Interviewer: How does a nanobody cover a site that mixes acidic helices, exposed hydrophobic side chains and a polar patch flanked by arginines?

Designer: That is the problem posed by this target, a DUF6957 domain-containing protein from Pseudomonas. Covering hydrophobic surface pays, but polar groups stripped of water need new partners. All structures and binding changes here are computed, not measured.

Interviewer: The target sequence is: MPISIEDAFQFLYGEGEKVAGWSSDPEGLVSLAQDAFPGKPYCLVKRWVVAEMSGPEDELTALVFEGLLTKVIFAHEVVRDSRNRFPPGHWVRSNFGISYDHPCVFETGSTLYLLLGDGCRKQASLDTVFSLRP

The starting nanobody is: EVQLVESGGGVVQPGGSLRLSCAASGFTLSKVIMYWYRQAAGIERELIASILSRGGTSYVDSVKGRFTISRDNSENTMYLQMNSLRAEDTGLYYCASLVDEDGDEDNPYFYWGQGTLVTVSS

Predicted complex (target, then binder):
């Protein structure tokens, strides 16, 4: 079932609230992340969006009750994926986050998304974010 | 191949009941989040109920107390029991699931069934 073309376009290319990311040497962010989460795979990304899920309050509450943030990372550009799941230049979309304490380190169950340069924050529905098939 | 197939829709009088089924294949439905959406003519599709991998359920206010989402893991099938049906419940009902087909636990996709029609009319 197709999502709204307008909603998909707005999420991918529309304006969002600017969010500062990591502006220094990328390997410094990798070192910081590996110190905090030893041995956990990572994905360095640019041109990223923190998608804040919109939807029924009860559904959002249920996600939180199961230990999930109601946030997802979408990035237009992978710089480096430590498991080589995605080549440089490829887009990526995470699962729901489980922690986001450091503003440039977004953790999912499997992966640390390391946020390089500026990105943005957008509100989006679950079906918009997860139905994208670029 | 991920597939979701809904069944159980039909015509029912106000106050009646229906049970919708969603048969899943290509993944284990107890390991993912499963959803029911509905769409009335001329309006946007709305999420109405969900069942999380650990069994937690959620409902929108308009269906709480009347609808019950459940699953049978041995049949890899999810259900929506709809009681005390009202005219405004008329619409196309879809099951949906957020599935990580590649097994890397990131980059899941939202998969939809084809929908089953529920008509509540006198």
């Amino acid at each position: 079932m197709p999502i709204s073309i307008e909603d998909a376009f707005q999420f991918l290319y529309g304006e969002g609230e600017k969010v500062a990311g990591w502006s220094s040497d990328p390997e410094g962010l990798v070192s910081l992340a590996q110190d905090a989460f030893p041995g956990k795979p990572y994905c360095l990304v640019k041109r990223w969006v923190v998608a804040e899920m919109s939807g029924p309050e009860d559904e959002l509450t249920a996600l939180v009750f199961e230990g999930l943030l109601t946030k997802v990372i979408f990035a237009h550009e992978v710089v480096r994926d430590s498991r080589n799941r995605f080549p440089p230049g490829h887009w990526v979309r995470s699962n729901f986050g489980i922690s986001y304490d450091h503003p440039c380190v977004f953790e999912t169950g499997s992966t640390l998304y390391l946020l390089l340069g500026d990105g943005c924050r957008k509100q989006a529905s679950l079906d918009t974010v997860f139905s994208l098939r670029p | 191949e991920v597939q979701l197939v809904e069944s159980g829709g039909g015509v029912v009088q106000p106050g009646g009941s229906l049970r919708l089924s969603c048969a899943a294949s290509g993944f284990t439905l107890s390991k993912v989040i499963m959803y029911w959406y509905r769409q009335a003519a001329g309006i946007e599709r709305e999420l109405i109920a969900s069942i999380l991998s650990r069994g937690g359920t959620s409902y929108v206010d308009s269906v709480k107390g009347r609808f019950t989402i459940s699953r049978d893991n041995s049949e890899n099938t999810m259900y929506l029991q709809m009681n005390s049906l009202r005219a405004e419940d008329t619409g196309l009902y879809y099951c949906a699931s957020l599935v990580d087909e590649d097994g890397d636990e990131d980059n899941p996709y939202f998969y939809w069934g084809q929908g089953t029609l529920v008509t509540v009319s006198s």

With each chain numbered sequentially, rather than by an antibody scheme, what meets what?

Designer: The binder's CDR2 and nearby framework lie along the target helix bearing Asp58, Glu59 and Glu66. CDR3 reaches from the target's polar patch around Tyr113 to its hydrophobic Leu126 and Phe130. Each variant is compared with the parent sequence, meaning the best design so far.

Interviewer: What is the expected affinity change for the Asp106→Thr variant?

Designer: A large decrease. Asp106, in CDR3, forms a salt bridge with target Arg85 and hydrogen bonds with target Thr108, Ser110, Thr111 and Tyr113. The variant has no reliable predicted placement. Presumably a neutral, branched side chain cannot replace a carboxylate among so many hydrogen-bond donors.

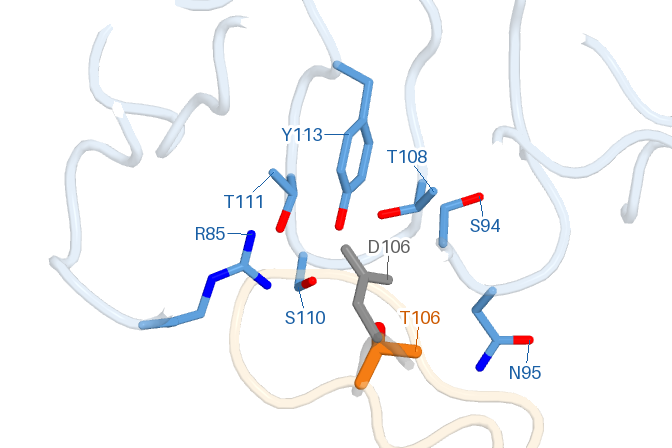
Asp106→Thr laid onto the parent's pose, with the old side chain gray, the new one orange and target residues, including Arg85, Thr108 and Tyr113, blue. Only one of the repeated predictions is pictured each time, with dashes for its possible hydrogen bonds; the text follows the consensus of the predictions, so the two can differ.

Interviewer: Does Asp106→Asn compromise recognition of the target?

Designer: Yes, predicted recognition is severely compromised. Asparagine keeps nearly the same shape, yet no convincing complex emerges. It removes the charge and swaps an accepting oxygen for a donating amide group, which suggests that shape alone does not satisfy this patch.

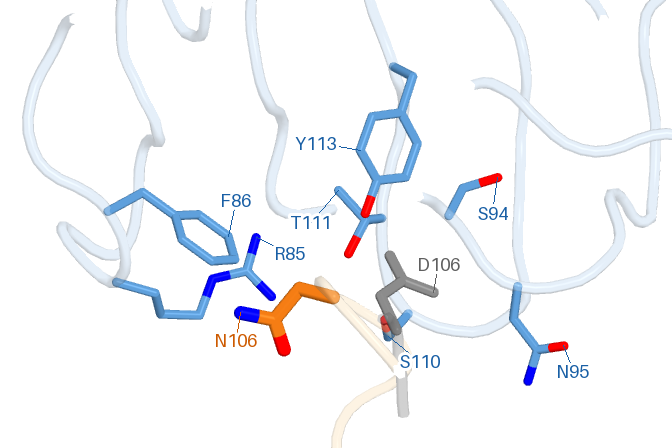
Asp106→Asn, with target residues including Arg85, Ser110 and Tyr113.

Interviewer: Suppose Leu98→Asp/Asn107→Trp were present. Would the nanobody become a poorer binder?

Designer: Yes, a much poorer one is predicted. In the parent's CDR3, Leu98 rests against target Phe96 and Phe130, while Asn107 touches target Trp91 and hydrogen-bonds to Arg93. The variant's placement is uncertain. A charge beside aromatic rings could be costly, as could tryptophan's bulk, but the two effects cannot be separated.

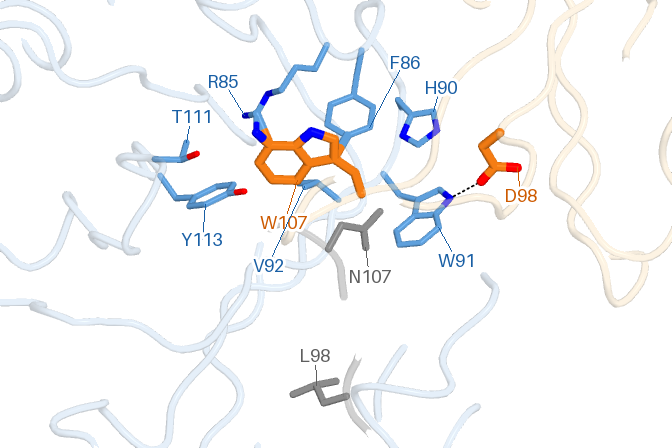
Leu98→Asp/Asn107→Trp, with target residues including Phe86, His90 and Trp91.

Interviewer: How is affinity expected to change with Arg54→Lys/Leu98→Gln?

Designer: It falls sharply in the prediction. Arg54, in CDR2, lies against target Glu66, and lysine preserves its charge. Glutamine brings a polar group to Leu98's aromatic neighbours. I suspect that second edit, although neither is seen alone and there is no dependable structure to inspect.

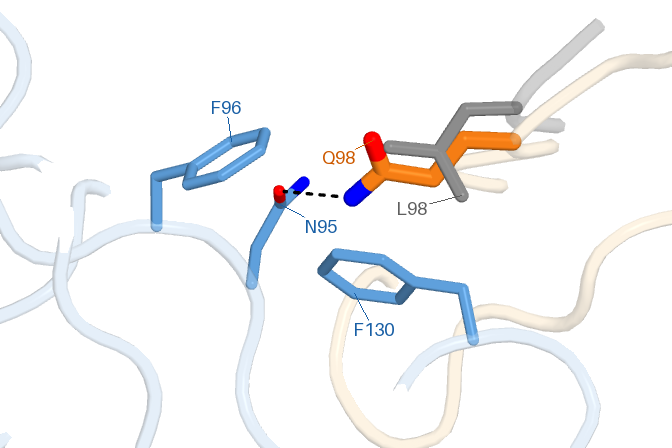
The Leu98→Gln edit, with target Asn95, Phe96 and Phe130.

Interviewer: Does Asp106→Ile impair recognition?

Designer: Yes, the model predicts a severe loss. Isoleucine's side chain offers nothing to the target hydroxyls or the arginine that partner aspartate, and the nanobody finds no well-defined position. Covering those groups with hydrocarbon probably leaves them unsatisfied.

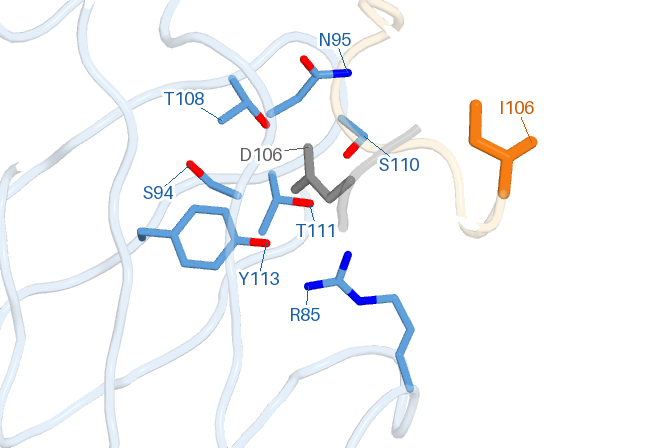
Asp106→Ile laid onto the parent's pose, with target residues including Arg85, Thr108 and Tyr113.

Interviewer: Suppose the nanobody carried Ser53→Ile. Would it bind less well?

Designer: No, it is predicted to bind far better, and this becomes the parent sequence. Ser53, in CDR2, only grazes target Glu66. After the edit, the backbones of binder Ile53, Gly55 and Gly56 all hydrogen-bond to that glutamate, while binder Asp104 loses its backbone bond to target Ser110. Since the new bonds use the main chain, isoleucine may act by favoring a loop shape that cradles Glu66.

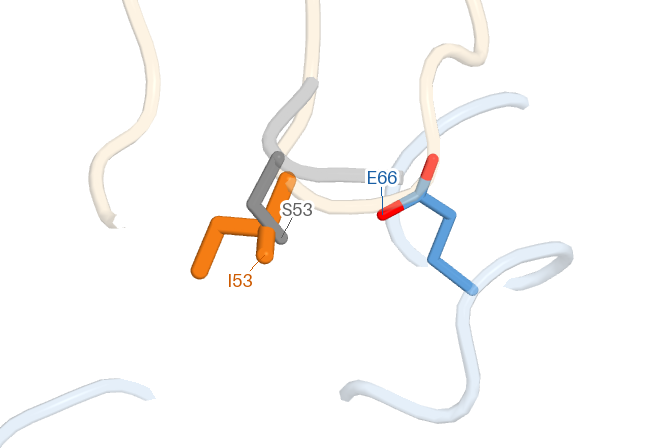
Ser53→Ile, with target Glu66.

Interviewer: What affinity change is expected for Asp106→Gln?

Designer: A large predicted decrease. In this parent, Asp106 hydrogen-bonds to target Thr108, Tyr113 and the backbone of Asn95, without the earlier salt bridge. Glutamine is longer and neutral, and the variant cannot be placed with confidence. Aspartate's value therefore seems to extend beyond pairing with target Arg85.

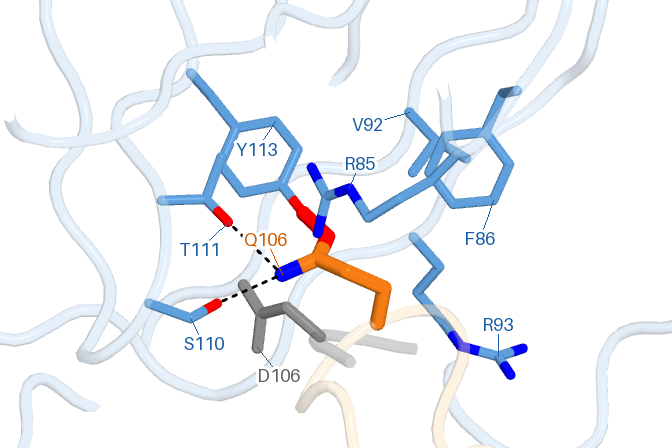
Asp106→Gln, with target residues including Arg85, Arg93 and Tyr113.

Interviewer: Does Ile33→Phe/Gly56→Asn compromise recognition?

Designer: No, predicted recognition improves, and both edits enter the parent sequence. In CDR1, Ile33 touches target Phe96, whereas the larger phenylalanine also reaches Leu63 and Leu68. In CDR2, Asn56 keeps the backbone bond to target Glu66, adds a side-chain bond to it, and settles against target Ala62 and Phe65. Binder Gly55 loses its bond to that glutamate. Fuller hydrophobic packing and the added polar contact are both plausible contributors, so neither edit gets sole credit.

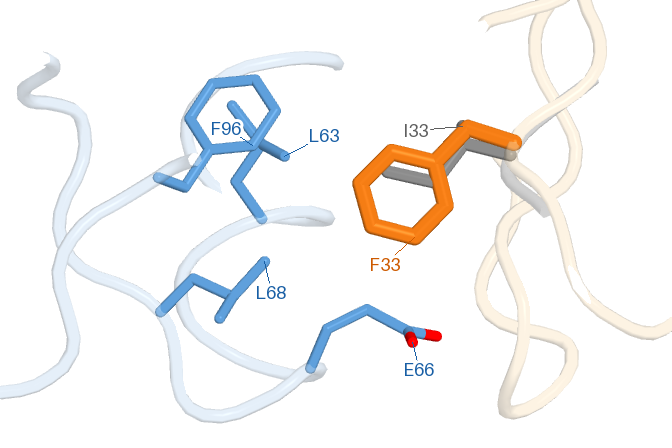
The Ile33→Phe edit, with target Leu63, Glu66, Leu68 and Phe96.

Interviewer: With Arg54→Trp present, would this be a poorer binder?

Designer: Yes, far poorer in the model. Tryptophan still leans on target Glu66, but position 54 loses its backbone hydrogen bond there. Binder Phe33, Leu47 and Leu52 also lose contact with target Leu68, Glu59 and Leu63, respectively. The bulky ring may disturb how this whole face sits on the helix.

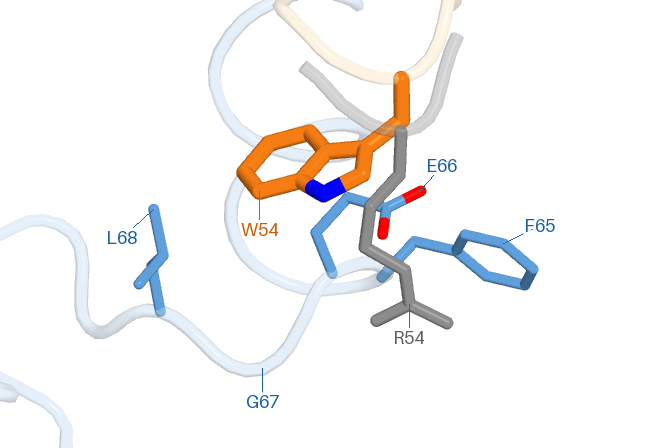
Arg54→Trp, with target Phe65, Glu66, Gly67 and Leu68.

Interviewer: What is the expected affinity change for Leu52→Lys?

Designer: None to speak of is predicted, so the parent stays. Lysine retains this CDR2 position's packing against target Ala62, Leu63 and Glu66 and adds a salt bridge to Glu59. However, binder Ile53 and Arg54 lose their backbone bonds to target Glu66. The gains and losses appear to cancel.

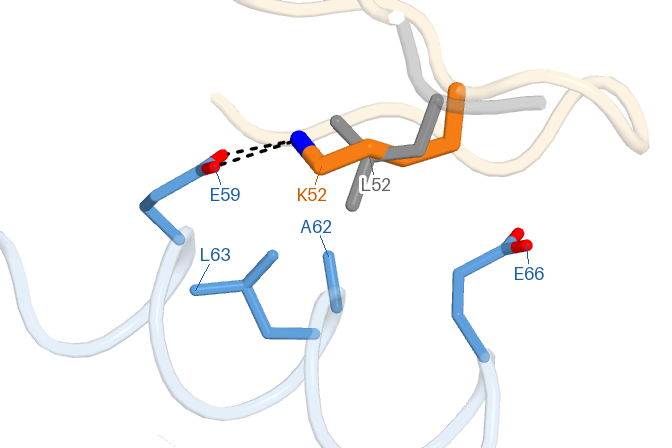
Leu52→Lys, with target Glu59, Ala62, Leu63 and Glu66.

Interviewer: Is recognition compromised by Tyr35→Val/Tyr109→Trp?

Designer: Yes, heavily, according to the prediction. Tyr35, in CDR1, reaches target Leu126, while valine makes no lasting contact. In CDR3, Trp109 keeps tyrosine's contact with target Arg133 but trades Arg93 and Pro134 for Trp91 and Leu132. Binder Phe33 also shifts away from target Leu63 and Leu68. Either edit, or both, could be responsible.

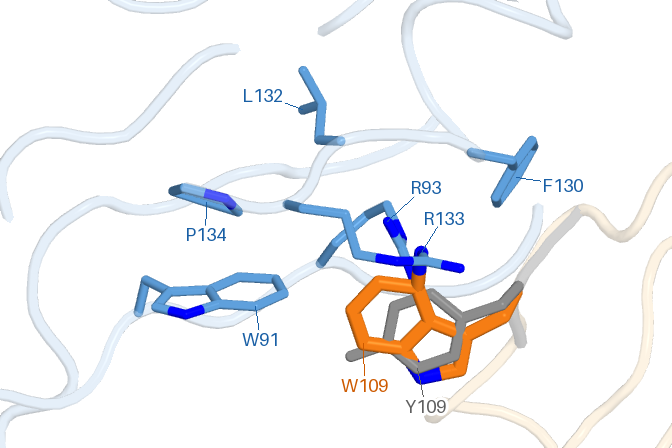
The Tyr109→Trp edit, with target residues including Trp91, Arg93 and Arg133.

Interviewer: Suppose Phe110→Leu were present. Would binding be poorer?

Designer: No, modelled binding is better, and the edit joins the parent sequence. Like phenylalanine, this CDR3 leucine nestles against target Leu126, Asp127 and Phe130, with a main-chain hydrogen bond to Phe130. Its backbone bond to target Arg133 disappears, as does a bond from binder Asn107 to target Arg93. The contacts do not explain the gain, though leucine may simply fit more comfortably.

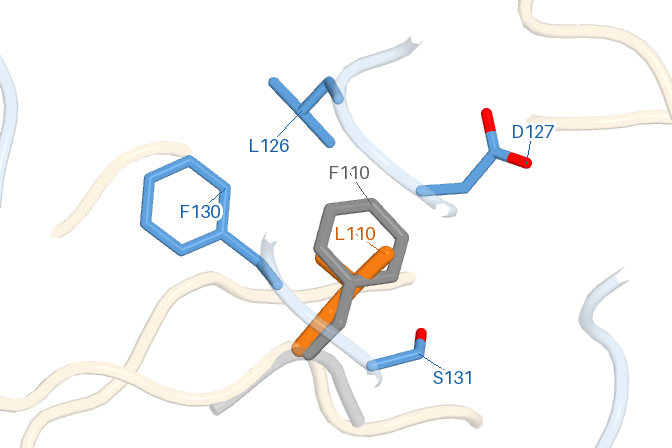
Phe110→Leu, with target Leu126, Asp127, Phe130 and Ser131.

Interviewer: What change in affinity is expected from Ser50→His?

Designer: A large computed decrease. Ser50, in CDR2, hydrogen-bonds to target Glu59. Histidine instead presses against that residue and target Ala62. Binder Ile53 and Arg54 lose hydrogen bonds to target Glu66, and binder Asp61 approaches the like-charged target Asp58. The ring probably needs more room than this position offers.

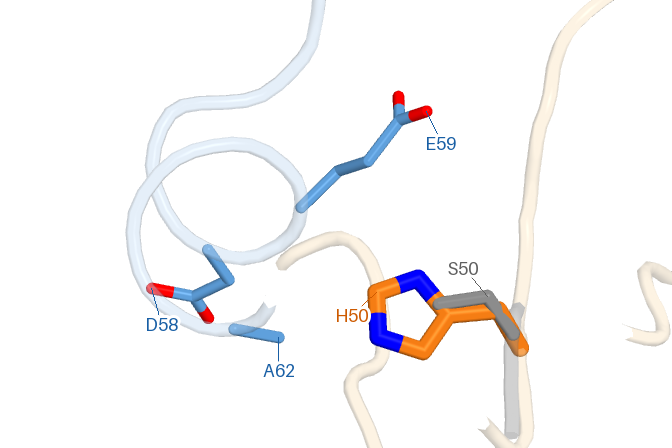
Ser50→His, with target Asp58, Glu59 and Ala62.

Interviewer: Does Ser50→Gly compromise recognition?

Designer: No, predicted recognition is essentially unaffected, and the parent keeps serine. Glycine gives up the bond to target Glu59, and binder Ser58 loses its own bond there, while binder Asn107 regains one to target Arg93. Together with the histidine result, this suggests that small size matters more at position 50 than the hydroxyl does.

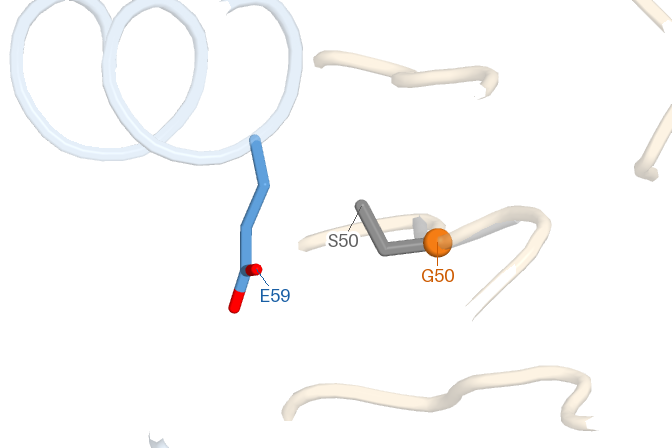
Ser50→Gly, with target Glu59.

Interviewer: If Arg54→Ser were present, would the nanobody be a poorer binder?

Designer: No, it is predicted to be about as good as before, and the parent is unchanged. Serine keeps the backbone bond to target Glu66 and also bonds to it through its hydroxyl, although binder Asn56 loses some helix contacts. Positive charge thus seems dispensable here, which points to bulk as tryptophan's likely problem.

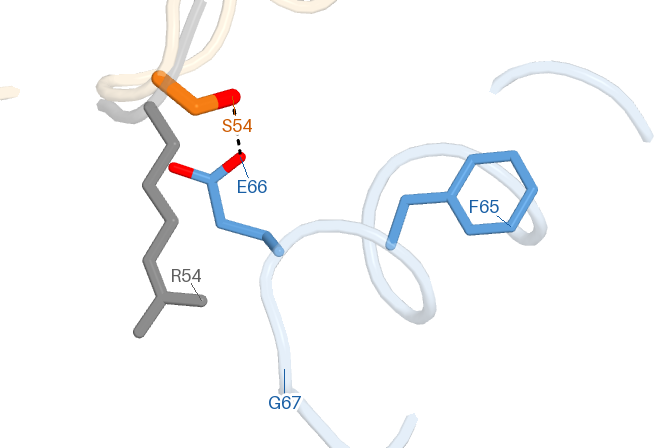
Arg54→Ser, with target Phe65, Glu66 and Gly67.

Interviewer: What is the expected affinity change for Ser58→Lys/Pro108→Trp?

Designer: A steep decrease is predicted. Binder Ser58, in CDR2, touches target Asp58 and hydrogen-bonds to Glu59. Pro108, in CDR3, sits against target Asn95 and Phe130, with its backbone bonded to Arg93. The variant yields no trustworthy arrangement. Lysine might crowd the helix despite its complementary charge, or replacing proline might distort CDR3, but the cause remains unresolved.

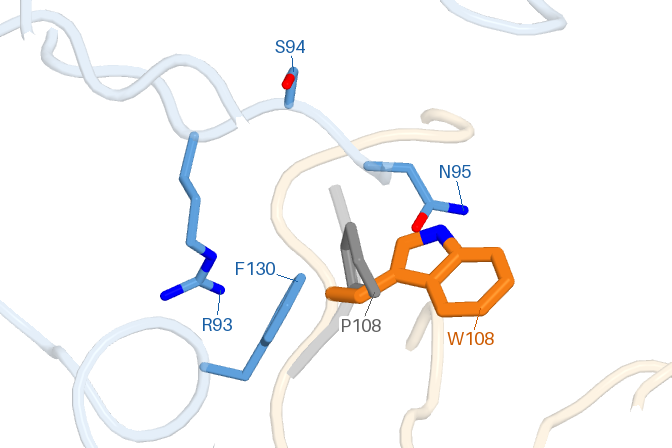
The Pro108→Trp edit, with target Arg93, Ser94, Asn95 and Phe130.

Interviewer: Does Leu110→Val impair recognition of the target?

Designer: Yes, modelled recognition is weaker. Valine keeps the packing and main-chain bond with target Phe130 and touches Ser131, but no longer reaches Leu126 or Asp127. It is probably too short to span the surface that both leucine and phenylalanine cover.

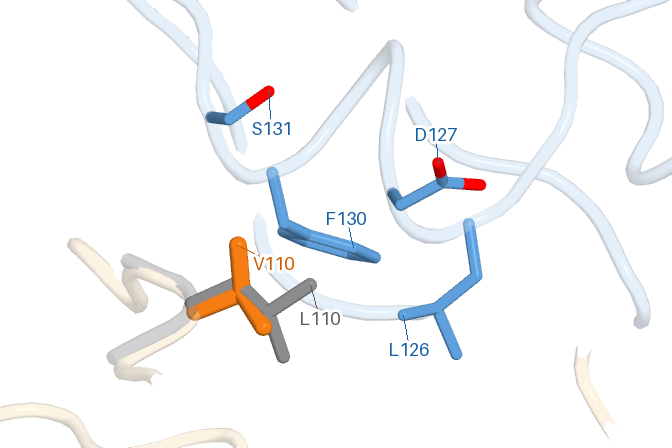
Leu110→Val, with target Leu126, Asp127, Phe130 and Ser131.

Interviewer: Suppose Asp106→Ser were present. Would this become a poorer binder?

Designer: Yes, a poorer one is predicted. Serine only brushes the polar patch, losing aspartate's hydrogen bonds to target Asn95, Thr108 and Tyr113. The penalty is smaller than for the other replacements here, perhaps because serine is easier to accommodate, though the parent also differs.

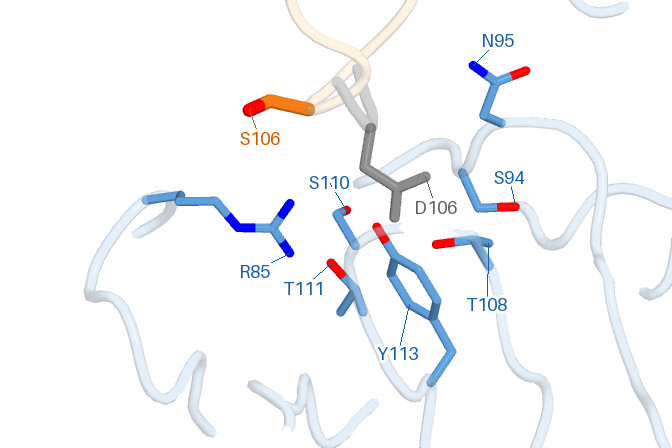
Asp106→Ser, with target residues including Asn95, Thr108 and Tyr113.

Interviewer: Which design ranks highest overall?

Designer: The one carrying Ile33→Phe/Ser53→Ile/Gly56→Asn/Phe110→Leu. It is predicted to bind far better than the start, with a confidently modelled interface. Its sequence is: EVQLVESGGGVVQPGGSLRLSCAASGFTLSKVFMYWYRQAAGIERELIASILIRGNTSYVDSVKGRFTISRDNSENTMYLQMNSLRAEDTGLYYCASLVDEDGDEDNPYLYWGQGTLVTVSS

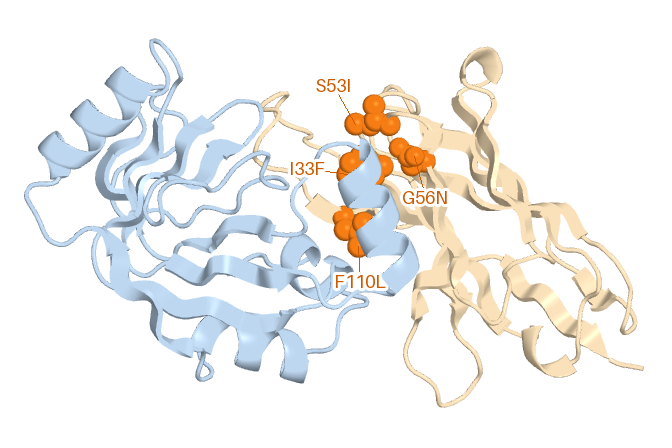
The whole final complex, with the target pale blue, the binder pale orange and side chains that differ from the start as orange spheres.

Interviewer: What does this target want from a binder?

Designer: At the polar patch, the predictions favor aspartate at binder position 106, a short carboxylate that accepts hydrogen bonds from target Thr108, Tyr113 and the Asn95 backbone. At the acidic helix, they favor a CDR2 whose backbone engages target Glu66, with isoleucine at 53, a small residue at 50, and arginine or serine at 54. Binder Phe33 and Asn56 are supported as a pair. Against target Leu126 and Phe130, leucine at binder position 110 does better than phenylalanine or valine.

The predictions argue against replacing Asp106, putting bulky rings at 50 or 54, or counting on a new salt bridge when backbone bonds are lost in exchange. Keeping binder Tyr35, Leu98, Pro108 and Tyr109 for their packing also looks prudent, although that evidence comes only from paired edits.